Designing an antibody Fv against pyocin activator protein PrtN

Target, PrtN from Gammaproteobacteria: MGAAKKIDDPVDISFLLMLKYKKPVVALEDLLPDYLPHLTLDQANKRANKCSLPFPAFKSDGVKSPFYVNLSDVVLWLQSEQEKAKKDWVAMHG

Starting Fv, with heavy (H:) and light (L:) chains each numbered sequentially: VH: QVQLKESGPGLVQPSQTLSLTCTVSGFSLKYYDVNWVRQATGRGLEWMGGVSSLGFTHYNSALKSRLTITRDTSKSQVFLKMHSLQSEDTATYYCARPDSKFGPGSMIMDAWGQGTTVTVSS VL: DIQMTQSPASLSASLGETVTIECRASEDIGDFLAWYQQKPGKSPQLLIYNAANLFTGVPSRFSGSGSGTQYSLKINSLQSEDVASYFCQHDLVLPLTFGGGTKLELK

Folding the sequences together gives this model.
């Protein structure tokens, strides 16, 4: 049956992201529809170039390379947003 | 309630190092960014830098050579150290919290400390 | 760096008047713009986010508009508690930069 991770964690963000993107490093452009839908690609590239995204981005070869993101950094960011949302929910109902 | 409070010396001498502390309550530094912004009379507001919820630091390039921002998440504190103070560093110093509720990756600050005034005298 | 130019630098108006403060960015900032109010002796407080959205608790007499490089803050029916300095700020990229401010006074 499935891995022990499914028993202990009702949502495994890293597993779900790997199902969608199928690799540990993904193009910034591919993340935008899901996670930064308010940014155009040009705006996202400007933020990447000025270290202004919520996660690090890098170029793999030369100035003309598109930006890439480690999926692990996206996971960390999403976990932080999830914990923020939980805390706001508890404060509202506590 | 969400609160930020700056503390540090009010008067420092030129060439000395400024050390400021931002103590936060009502939210966790593990999940929120904190920025430092200063306001000199007649110069307006200047973003100095900040530390992200993931621990990444960012600095205004004009200040980067003499500015260090750190944090202690267990103490709910963010620190600013700035070396080689000069008279143009006289300002009120604020810490402020950007929040993603205005959109993912938003850098709009919805909570500000009361500010601490630092005077650099000769 | 993106430069924010704010006008006027100071403004005198009477109670009940409508005032408009302008903010111009040196490049297209895509509605990544906030307005802050700073009352005398106090820290800045958020008024408007994403160019046109009122922050929680801000009176409806405040409104923001604009796009691209040109943005405005409008105060309808000026009240005495609106005496403050007003700042625009872009949040497209780091460094964050602010307009020079507009000091609003009563006549």
């Amino acid at each position: 049956m499935g891995a022990a991770k499914k028993i202990d964690d009702p949502v495994d963000i890293s597993f779900l992201l790997m199902l969608k993107y199928k690799k540990p490093v993904v193009a910034l452009e591919d993340l935008l529809p899901d996670y930064l839908p308010h940014l155009t690609l040009d705006q996202a590239n400007k933020r990447a170039n000025k270290c202004s995204l919520p996660f690090p981005a890098f170029k793999s070869d030369g100035v003309k390379s598109p930006f890439y993101v480690n999926l692990s950094d996206v996971v960390l960011w999403l976990q932080s947003e999830q914990e923020k949302a939980k805390k706001d929910w508890v404060a509202m109902h506590g | 309630q969400v609160q930020l409070k700056e503390s540090g010396p009010g008067l420092v001498q030129p060439s000395q190092t400024l050390s400021l502390t931002c103590t936060v309550s009502g939210f966790s530094l593990k999940y929120y960014d904190v920025n430092w912004v200063r306001q000199a009379t007649g110069r307006g507001l200047e973003w100095m830098g900040g530390v992200s919820s993931l621990g990444f630091t960012h600095y205004n390039s004009a200040l980067k050579s003499r500015l260090t921002i750190t944090r202690d998440t267990s103490k709910s504190q963010v620190f600013l150290k700035m070396h080689s103070l000069q008279s143009e560093d006289t300002a009120t110093y604020y810490c402020a919290r950007p929040d993603s509720k205005f959109g993912p990756g938003s850098m709009i600050m919805d909570a500000w400390g009361q500010g601490t005034t630092v005077t650099v005298s000769s | 760096d993106i430069q924010m130019t704010q006008s006027p630098a100071s403004l005198s108006a009477s109670l009940g008047e409508t005032v408009t403060i302008e903010c111009r960015a040196s490049e297209d900032i895509g509605d990544f713009l906030a307005w802050y109010q700073q009352k005398p002796g106090k820290s800045p407080q958020l008024l408007i986010y994403n160019a046109a959205n009122l922050f929680t608790g801000v009176p409806s007499r405040f409104s923001g508009s604009g796009s691209g490089t040109q943005y405005s803050l409008k105060i309808n029916s000026l009240q005495s508690e609106d005496v403050a300095s007003y700042f625009c700020q872009h949040d497209l990229v780091l460094p964050l930069t602010f307009g020079g401010g507009t000091k609003l006074e009563l006549k």

All structures and binding outcomes here are predictions, with no measurements behind them.

Trial 1. Problem: H:His58 to Met and H:Ser100 to Lys are made together. The histidine packs against target Cys51 and hydrogen-bonds to its backbone; the serine hydrogen-bonds to target Glu81 and Lys84. Is the variant predicted to bind more poorly than the starting design? Solution: Yes, far more poorly. Both positions lose their hydrogen bonds and only graze the target. Methionine cannot replace histidine's polar ring, and target Lys84 may repel the new lysine.

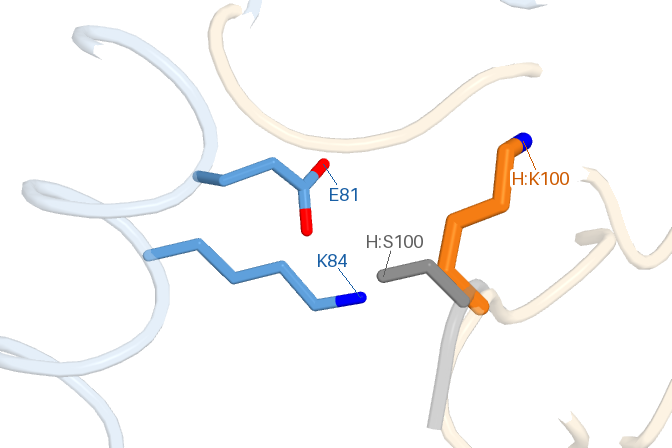
H:Ser100 to Lys beside target Glu81 and Lys84, with the old side chain gray, the new one orange and the target blue. Only one of the repeated predictions is pictured each time, with dashes for its possible hydrogen bonds; the text follows the consensus of the predictions, so the two can differ.

Trial 2. Problem: H:Tyr32 packs against target Lys84, while L:Leu92 touches target Gln43 and bonds through its backbone to Arg47. Are H:Tyr32 to Trp and L:Leu92 to Phe expected to increase affinity? Solution: Yes, an increase is expected, and this becomes the current lead. Tryptophan stays on Lys84, and phenylalanine adds packing on Lys46 and Arg47. Broad rings against these long side chains may outweigh the loss of salt bridges to target Lys46 and Lys84.

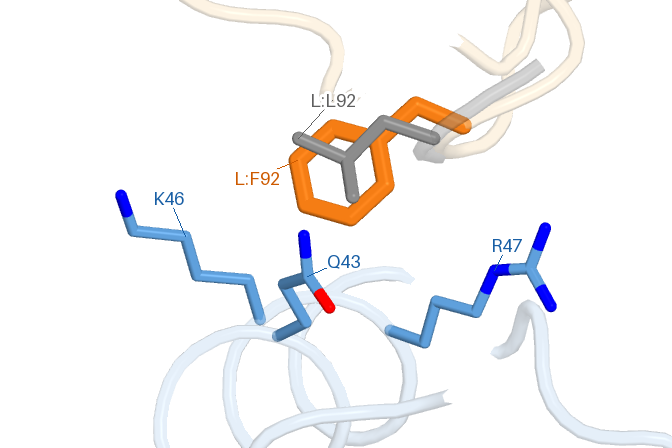
L:Leu92 to Phe, with target Gln43, Lys46 and Arg47.

Trial 3. Problem: Imagine the current lead with H:Phe56 to Arg and L:Val93 to Glu. The phenylalanine rests on target Pro56, the valine on target Arg47 and Lys50. How would predicted affinity compare? Solution: It is much lower, and no reliable binding pose emerges. Although glutamate looks complementary to those basic residues, one or both sites may need nonpolar packing more than charge.

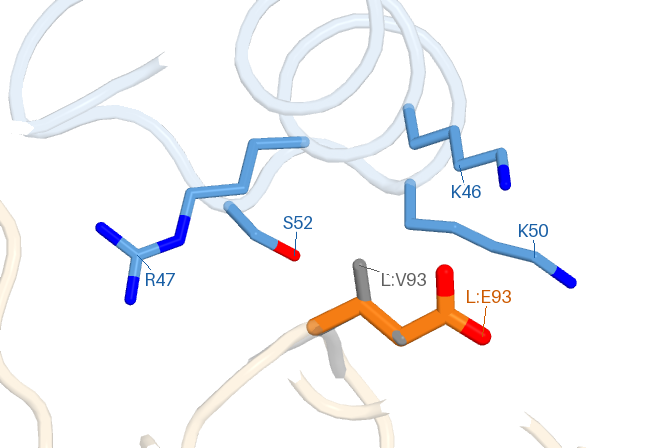
L:Val93 to Glu, overlaid on the earlier pose, with target Lys46, Arg47, Lys50 and Ser52.

Trial 4. Problem: H:Phe56 lies on target Pro56, and L:Phe32 on target His38, Leu39 and Arg47. Would the predictions make you regret ordering H:Phe56 to Trp with L:Phe32 to Leu? Solution: Probably, since predicted binding is far worse. Tryptophan still covers Pro56, but leucine only brushes Arg47. The smaller side chain probably underfills its patch, though tryptophan may share the blame.

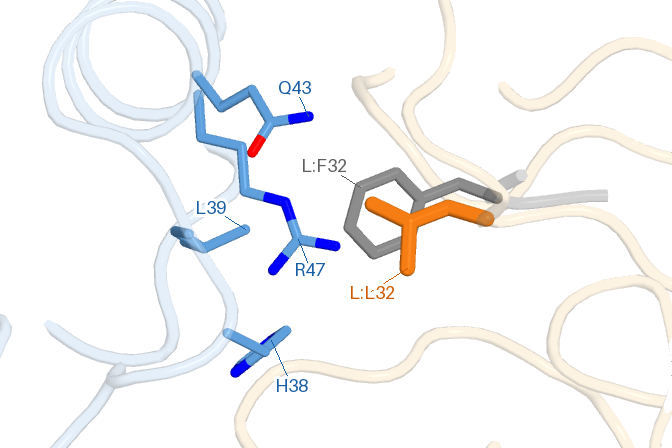
L:Phe32 to Leu, with target His38, Leu39, Gln43 and Arg47.

Trial 5. Problem: H:Tyr31 packs on target Ser80 and Glu83, and L:Phe92 on target Gln43, Lys46 and Arg47. With H:Tyr31 to Arg and L:Phe92 to Val, is predicted binding stronger or weaker? Solution: Much weaker, with no trustworthy pose. Removing a ring from each of these helical patches plausibly costs too much packing.

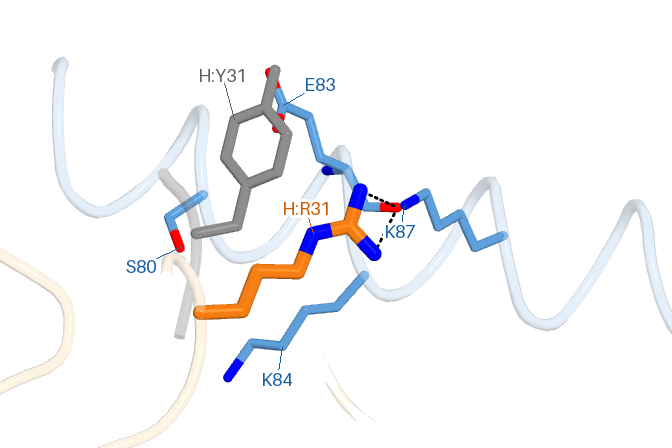
H:Tyr31 to Arg, with target Ser80, Glu83, Lys84 and Lys87.

Trial 6. Problem: The changes are H:Leu54 to Tyr, H:Met107 to Asn and L:Phe92 to Ile. The leucine touches target Leu76, the methionine skims Arg47 and Ser52, and the phenylalanine covers Gln43, Lys46 and Arg47. What verdict describes the predicted effect on binding? Solution: Decline, and a large one. Tyrosine adds packing and a hydrogen bond at Trp77, but asparagine makes no lasting contact and isoleucine packs only on Gln43. These losses, or a poor fit for tyrosine, may be responsible.

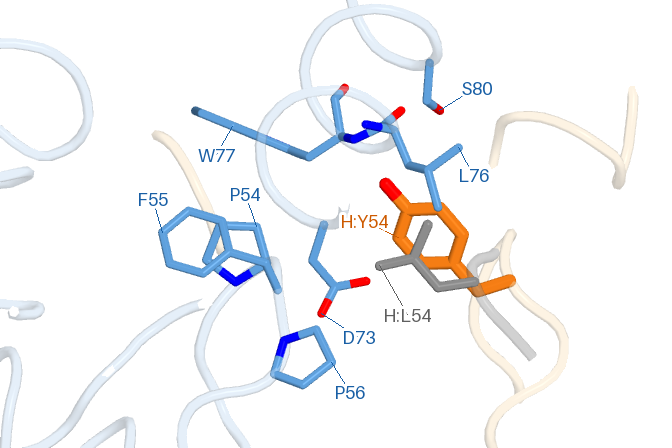
H:Leu54 to Tyr, with target Pro54 through Pro56, Asp73, Leu76, Trp77 and Ser80.

Trial 7. Problem: H:Leu54 to Met alters the contact with target Leu76, and L:Phe92 to Leu removes the ring on target Gln43, Lys46 and Arg47. Is this a poorer predicted binder than the current lead? Solution: No, it is about equivalent, and the lead stays. Methionine also reaches Trp77. Leucine packs only on Gln43, but the salt bridge from L:Glu27 to target Lys46 returns, perhaps compensating. Isoleucine made the same contacts, so lost packing alone seems not to explain trial 6.

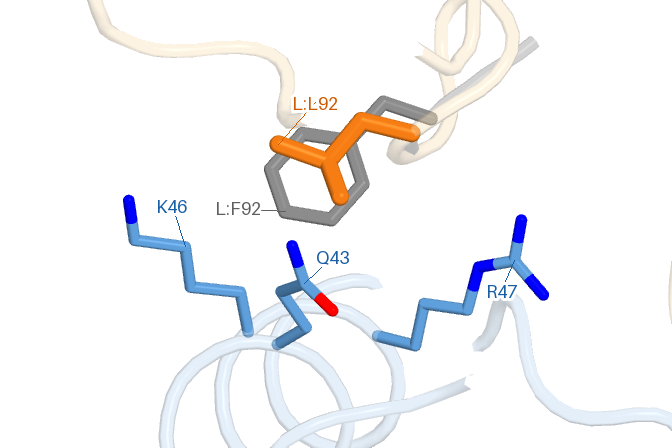
L:Phe92 to Leu, with target Gln43, Lys46 and Arg47.

Trial 8. Problem: H:Gly105 lies lightly against target Arg47 and Pro54, while L:Phe92 packs on target Gln43, Lys46 and Arg47. Are H:Gly105 to Lys and L:Phe92 to Val expected to increase affinity? Solution: No, a large decrease is expected, and the pose is uncertain. Lysine may bring unwelcome bulk and like charge near Arg47. Valine or isoleucine at L:92 has also accompanied a steep drop each time, hinting that branching next to the backbone fits badly.

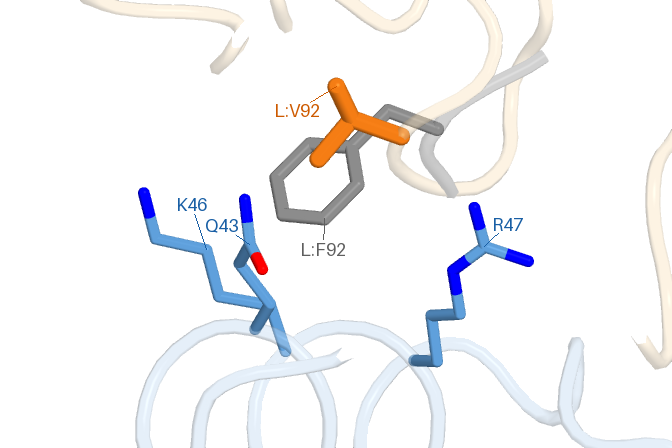
L:Phe92 to Val, with target Gln43, Lys46 and Arg47.

Trial 9. Problem: Imagine the current lead with H:Phe56 to Tyr, L:Phe55 to Ala and L:Leu94 to Phe. H:Phe56 sits on target Pro56, L:Phe55 has no stable target contact, and L:Leu94 bonds through its backbone to target Ser52. How would predicted affinity compare? Solution: It is higher, and all three changes carry forward. Tyrosine keeps the Pro56 contact and alanine stays clear of the target. L:Phe94 retains the backbone bond and packs on Cys51 and Ser52. Covering that loop may help, although no change is tested alone.

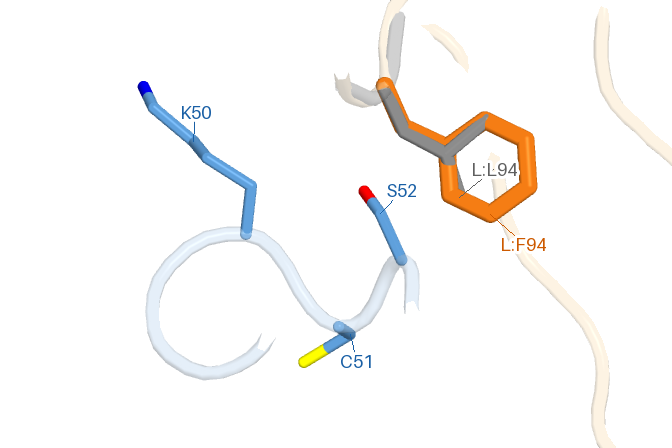
L:Leu94 to Phe, with target Lys50, Cys51 and Ser52.

Trial 10. Problem: H:Ser53 just brushes target Ser80, and the backbone of L:Asp91 hydrogen-bonds to target Arg47. Going by the predictions, would you regret ordering H:Ser53 to Gly with L:Asp91 to Val? Solution: No, predicted binding improves, making this the current lead. Glycine has no lasting contact, and valine keeps the backbone bond, so local contacts do not explain the gain. H:Tyr31 and H:Trp32 now reach target Lys87, suggesting a small repositioning.

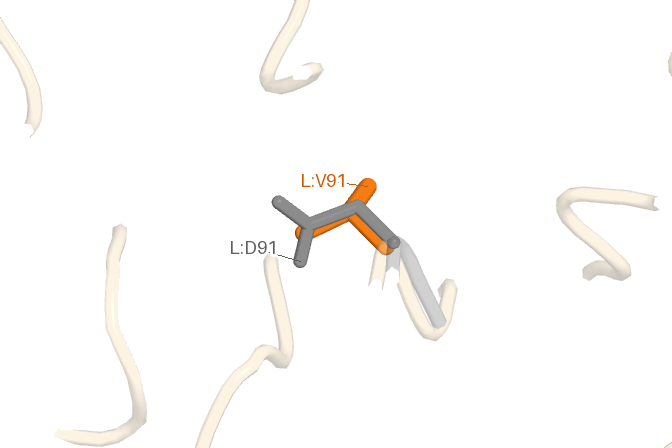
L:Asp91 to Val, with no target residue near enough to draw.

Trial 11. Problem: H:Pro104 packs on target His38 and Trp77, with a backbone bond to His38; L:Phe94 covers target Cys51 and Ser52. With H:Pro104 to Leu and L:Phe94 to Ser, is predicted binding stronger or weaker? Solution: Weaker. Leucine touches Trp77 and Glu81 but loses His38, and serine keeps only the backbone bond to Ser52. Proline's rigidity, phenylalanine's coverage or both probably matter.

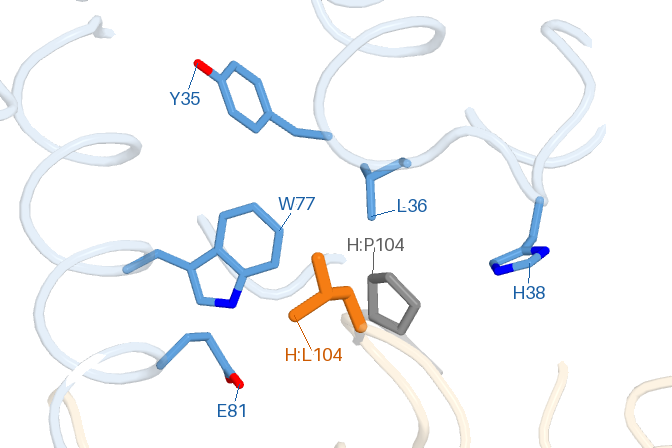
H:Pro104 to Leu, with target Tyr35, Leu36, His38, Trp77 and Glu81.

Trial 12. Problem: H:Gly105 grazes target Arg47, Pro54 and Trp77, and L:Val91 bonds through its backbone to Arg47. What is the predicted effect of H:Gly105 to Ile with L:Val91 to Tyr? Solution: Decline. Isoleucine packs on Arg47 and Pro54, and tyrosine keeps the backbone bond. However, H:Ser100 loses its hydrogen bonds to target Glu81 and Lys84, and L:Phe94 leaves Cys51. The added bulk may displace neighboring loops.

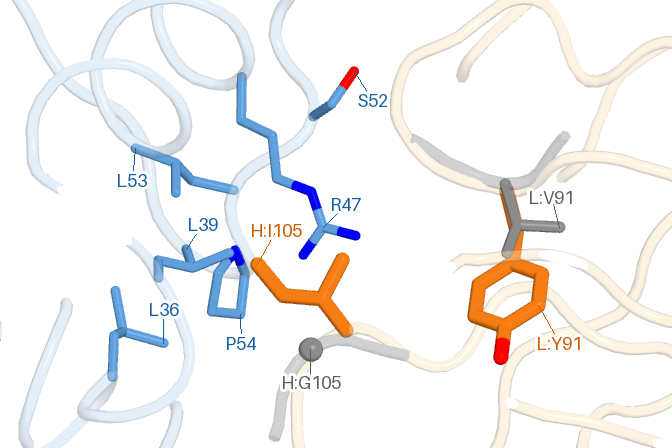
H:Gly105 to Ile and L:Val91 to Tyr, with target Leu36, Leu39, Arg47 and Ser52 through Pro54.

Trial 13. Problem: H:Leu54 now packs on target Leu76 and Trp77, and L:Phe32 on target His38, Leu39 and Arg47. Do H:Leu54 to Phe and L:Phe32 to Trp give a poorer predicted binder? Solution: Yes, a poorer one. The new phenylalanine gains no partners, tryptophan loses His38, and H:Ser100 loses its bond to target Lys84. One or both rings may be too large.

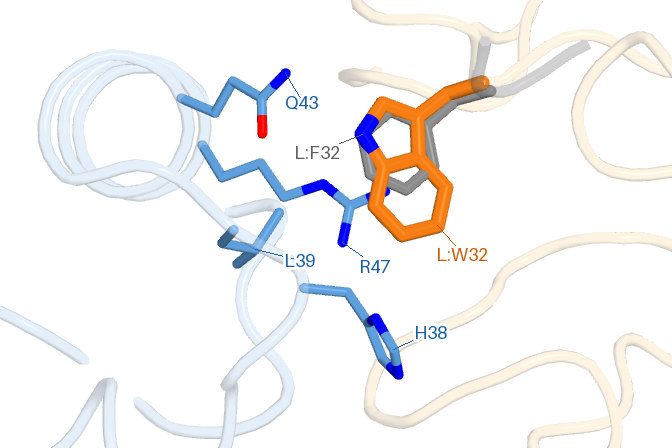
L:Phe32 to Trp, with target His38, Leu39, Gln43 and Arg47.

Trial 14. Problem: H:Tyr56 rests on target Pro56, and L:Phe32 on target His38, Leu39 and Arg47. Are H:Tyr56 to His and L:Phe32 to Leu expected to increase affinity? Solution: No, a decrease is expected. Both smaller side chains make only glancing contact with those partners. The restored salt bridge from L:Glu27 to target Lys46 apparently cannot compensate.

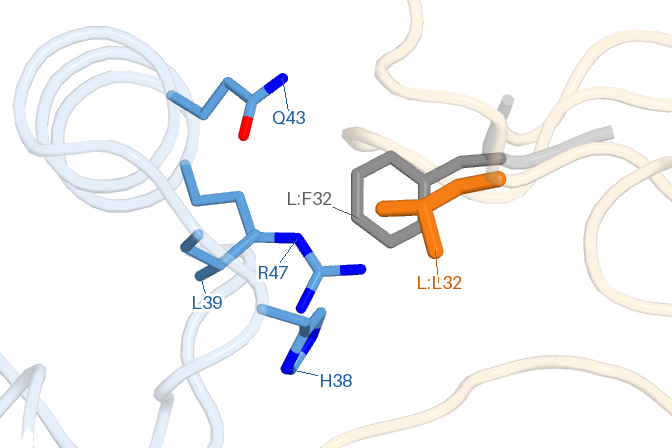
L:Phe32 to Leu, with target His38, Leu39, Gln43 and Arg47.

Trial 15. Problem: Imagine the current lead with H:Trp32 to Tyr and H:Ser100 to Asp. The tryptophan packs on target Lys84 and Lys87; the serine hydrogen-bonds to target Glu81 and Lys84. How would predicted affinity compare? Solution: It is roughly unchanged, so the lead stays. Tyrosine keeps only Lys84. Aspartate forms a salt bridge with Lys84 but sits near the like-charged Glu81, so gains and losses may cancel.

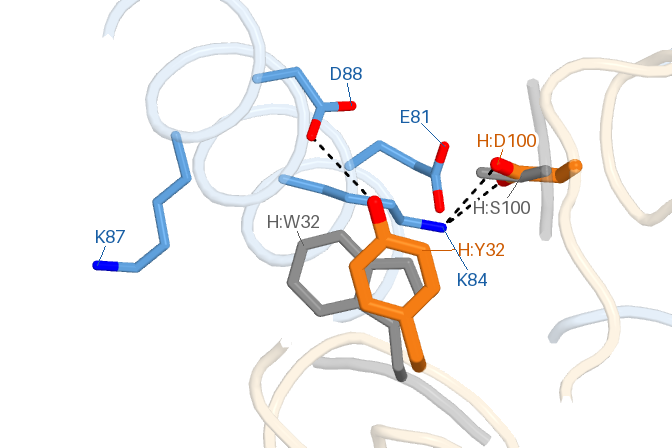
H:Ser100 to Asp and H:Trp32 to Tyr, with target Glu81, Lys84, Lys87 and Asp88.

The best design combines the changes from trials 2, 9 and 10. It has a confidently modelled interface and is predicted to bind far better than the start.

Final design: VH: QVQLKESGPGLVQPSQTLSLTCTVSGFSLKYWDVNWVRQATGRGLEWMGGVSGLGYTHYNSALKSRLTITRDTSKSQVFLKMHSLQSEDTATYYCARPDSKFGPGSMIMDAWGQGTTVTVSS VL: DIQMTQSPASLSASLGETVTIECRASEDIGDFLAWYQQKPGKSPQLLIYNAANLATGVPSRFSGSGSGTQYSLKINSLQSEDVASYFCQHVFVFPLTFGGGTKLELK

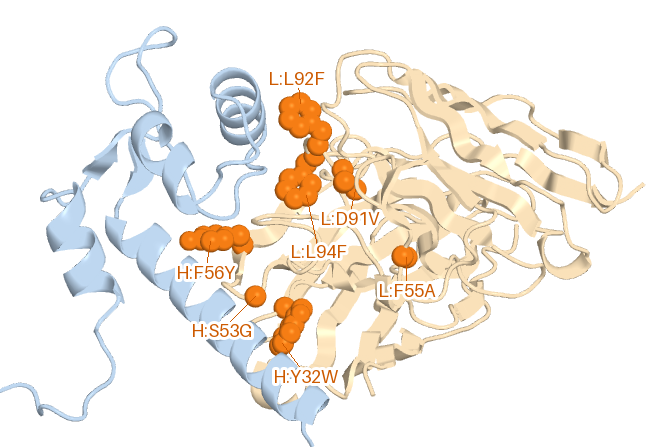
The final complex, with the target pale blue, the binder pale orange and the changed side chains as orange spheres.

Across the target surface from His38 to Ser52, the predictions favor nonpolar packing: phenylalanine at L:32 and L:94, phenylalanine or leucine at L:92, and valine at L:93. Backbone hydrogen bonds from L:91, L:92 and L:94 hold target Arg47 and Ser52, while H:His58 bonds to Cys51 and H:Pro104 bridges His38 and Trp77.

Along the target helix from Leu76 to Lys87, they favor leucine or methionine at H:54, aromatic rings at H:31 and H:32, and a small polar residue at H:100. Target Pro56 is best matched by tyrosine or phenylalanine at H:56.

Because every change was made alongside others, the cautions are inferences. The predictions disfavor replacing packing residues with charged ones, lysine at H:100, valine or isoleucine at L:92, resizing L:Phe32, and adding bulk at H:Gly105 or L:Val91.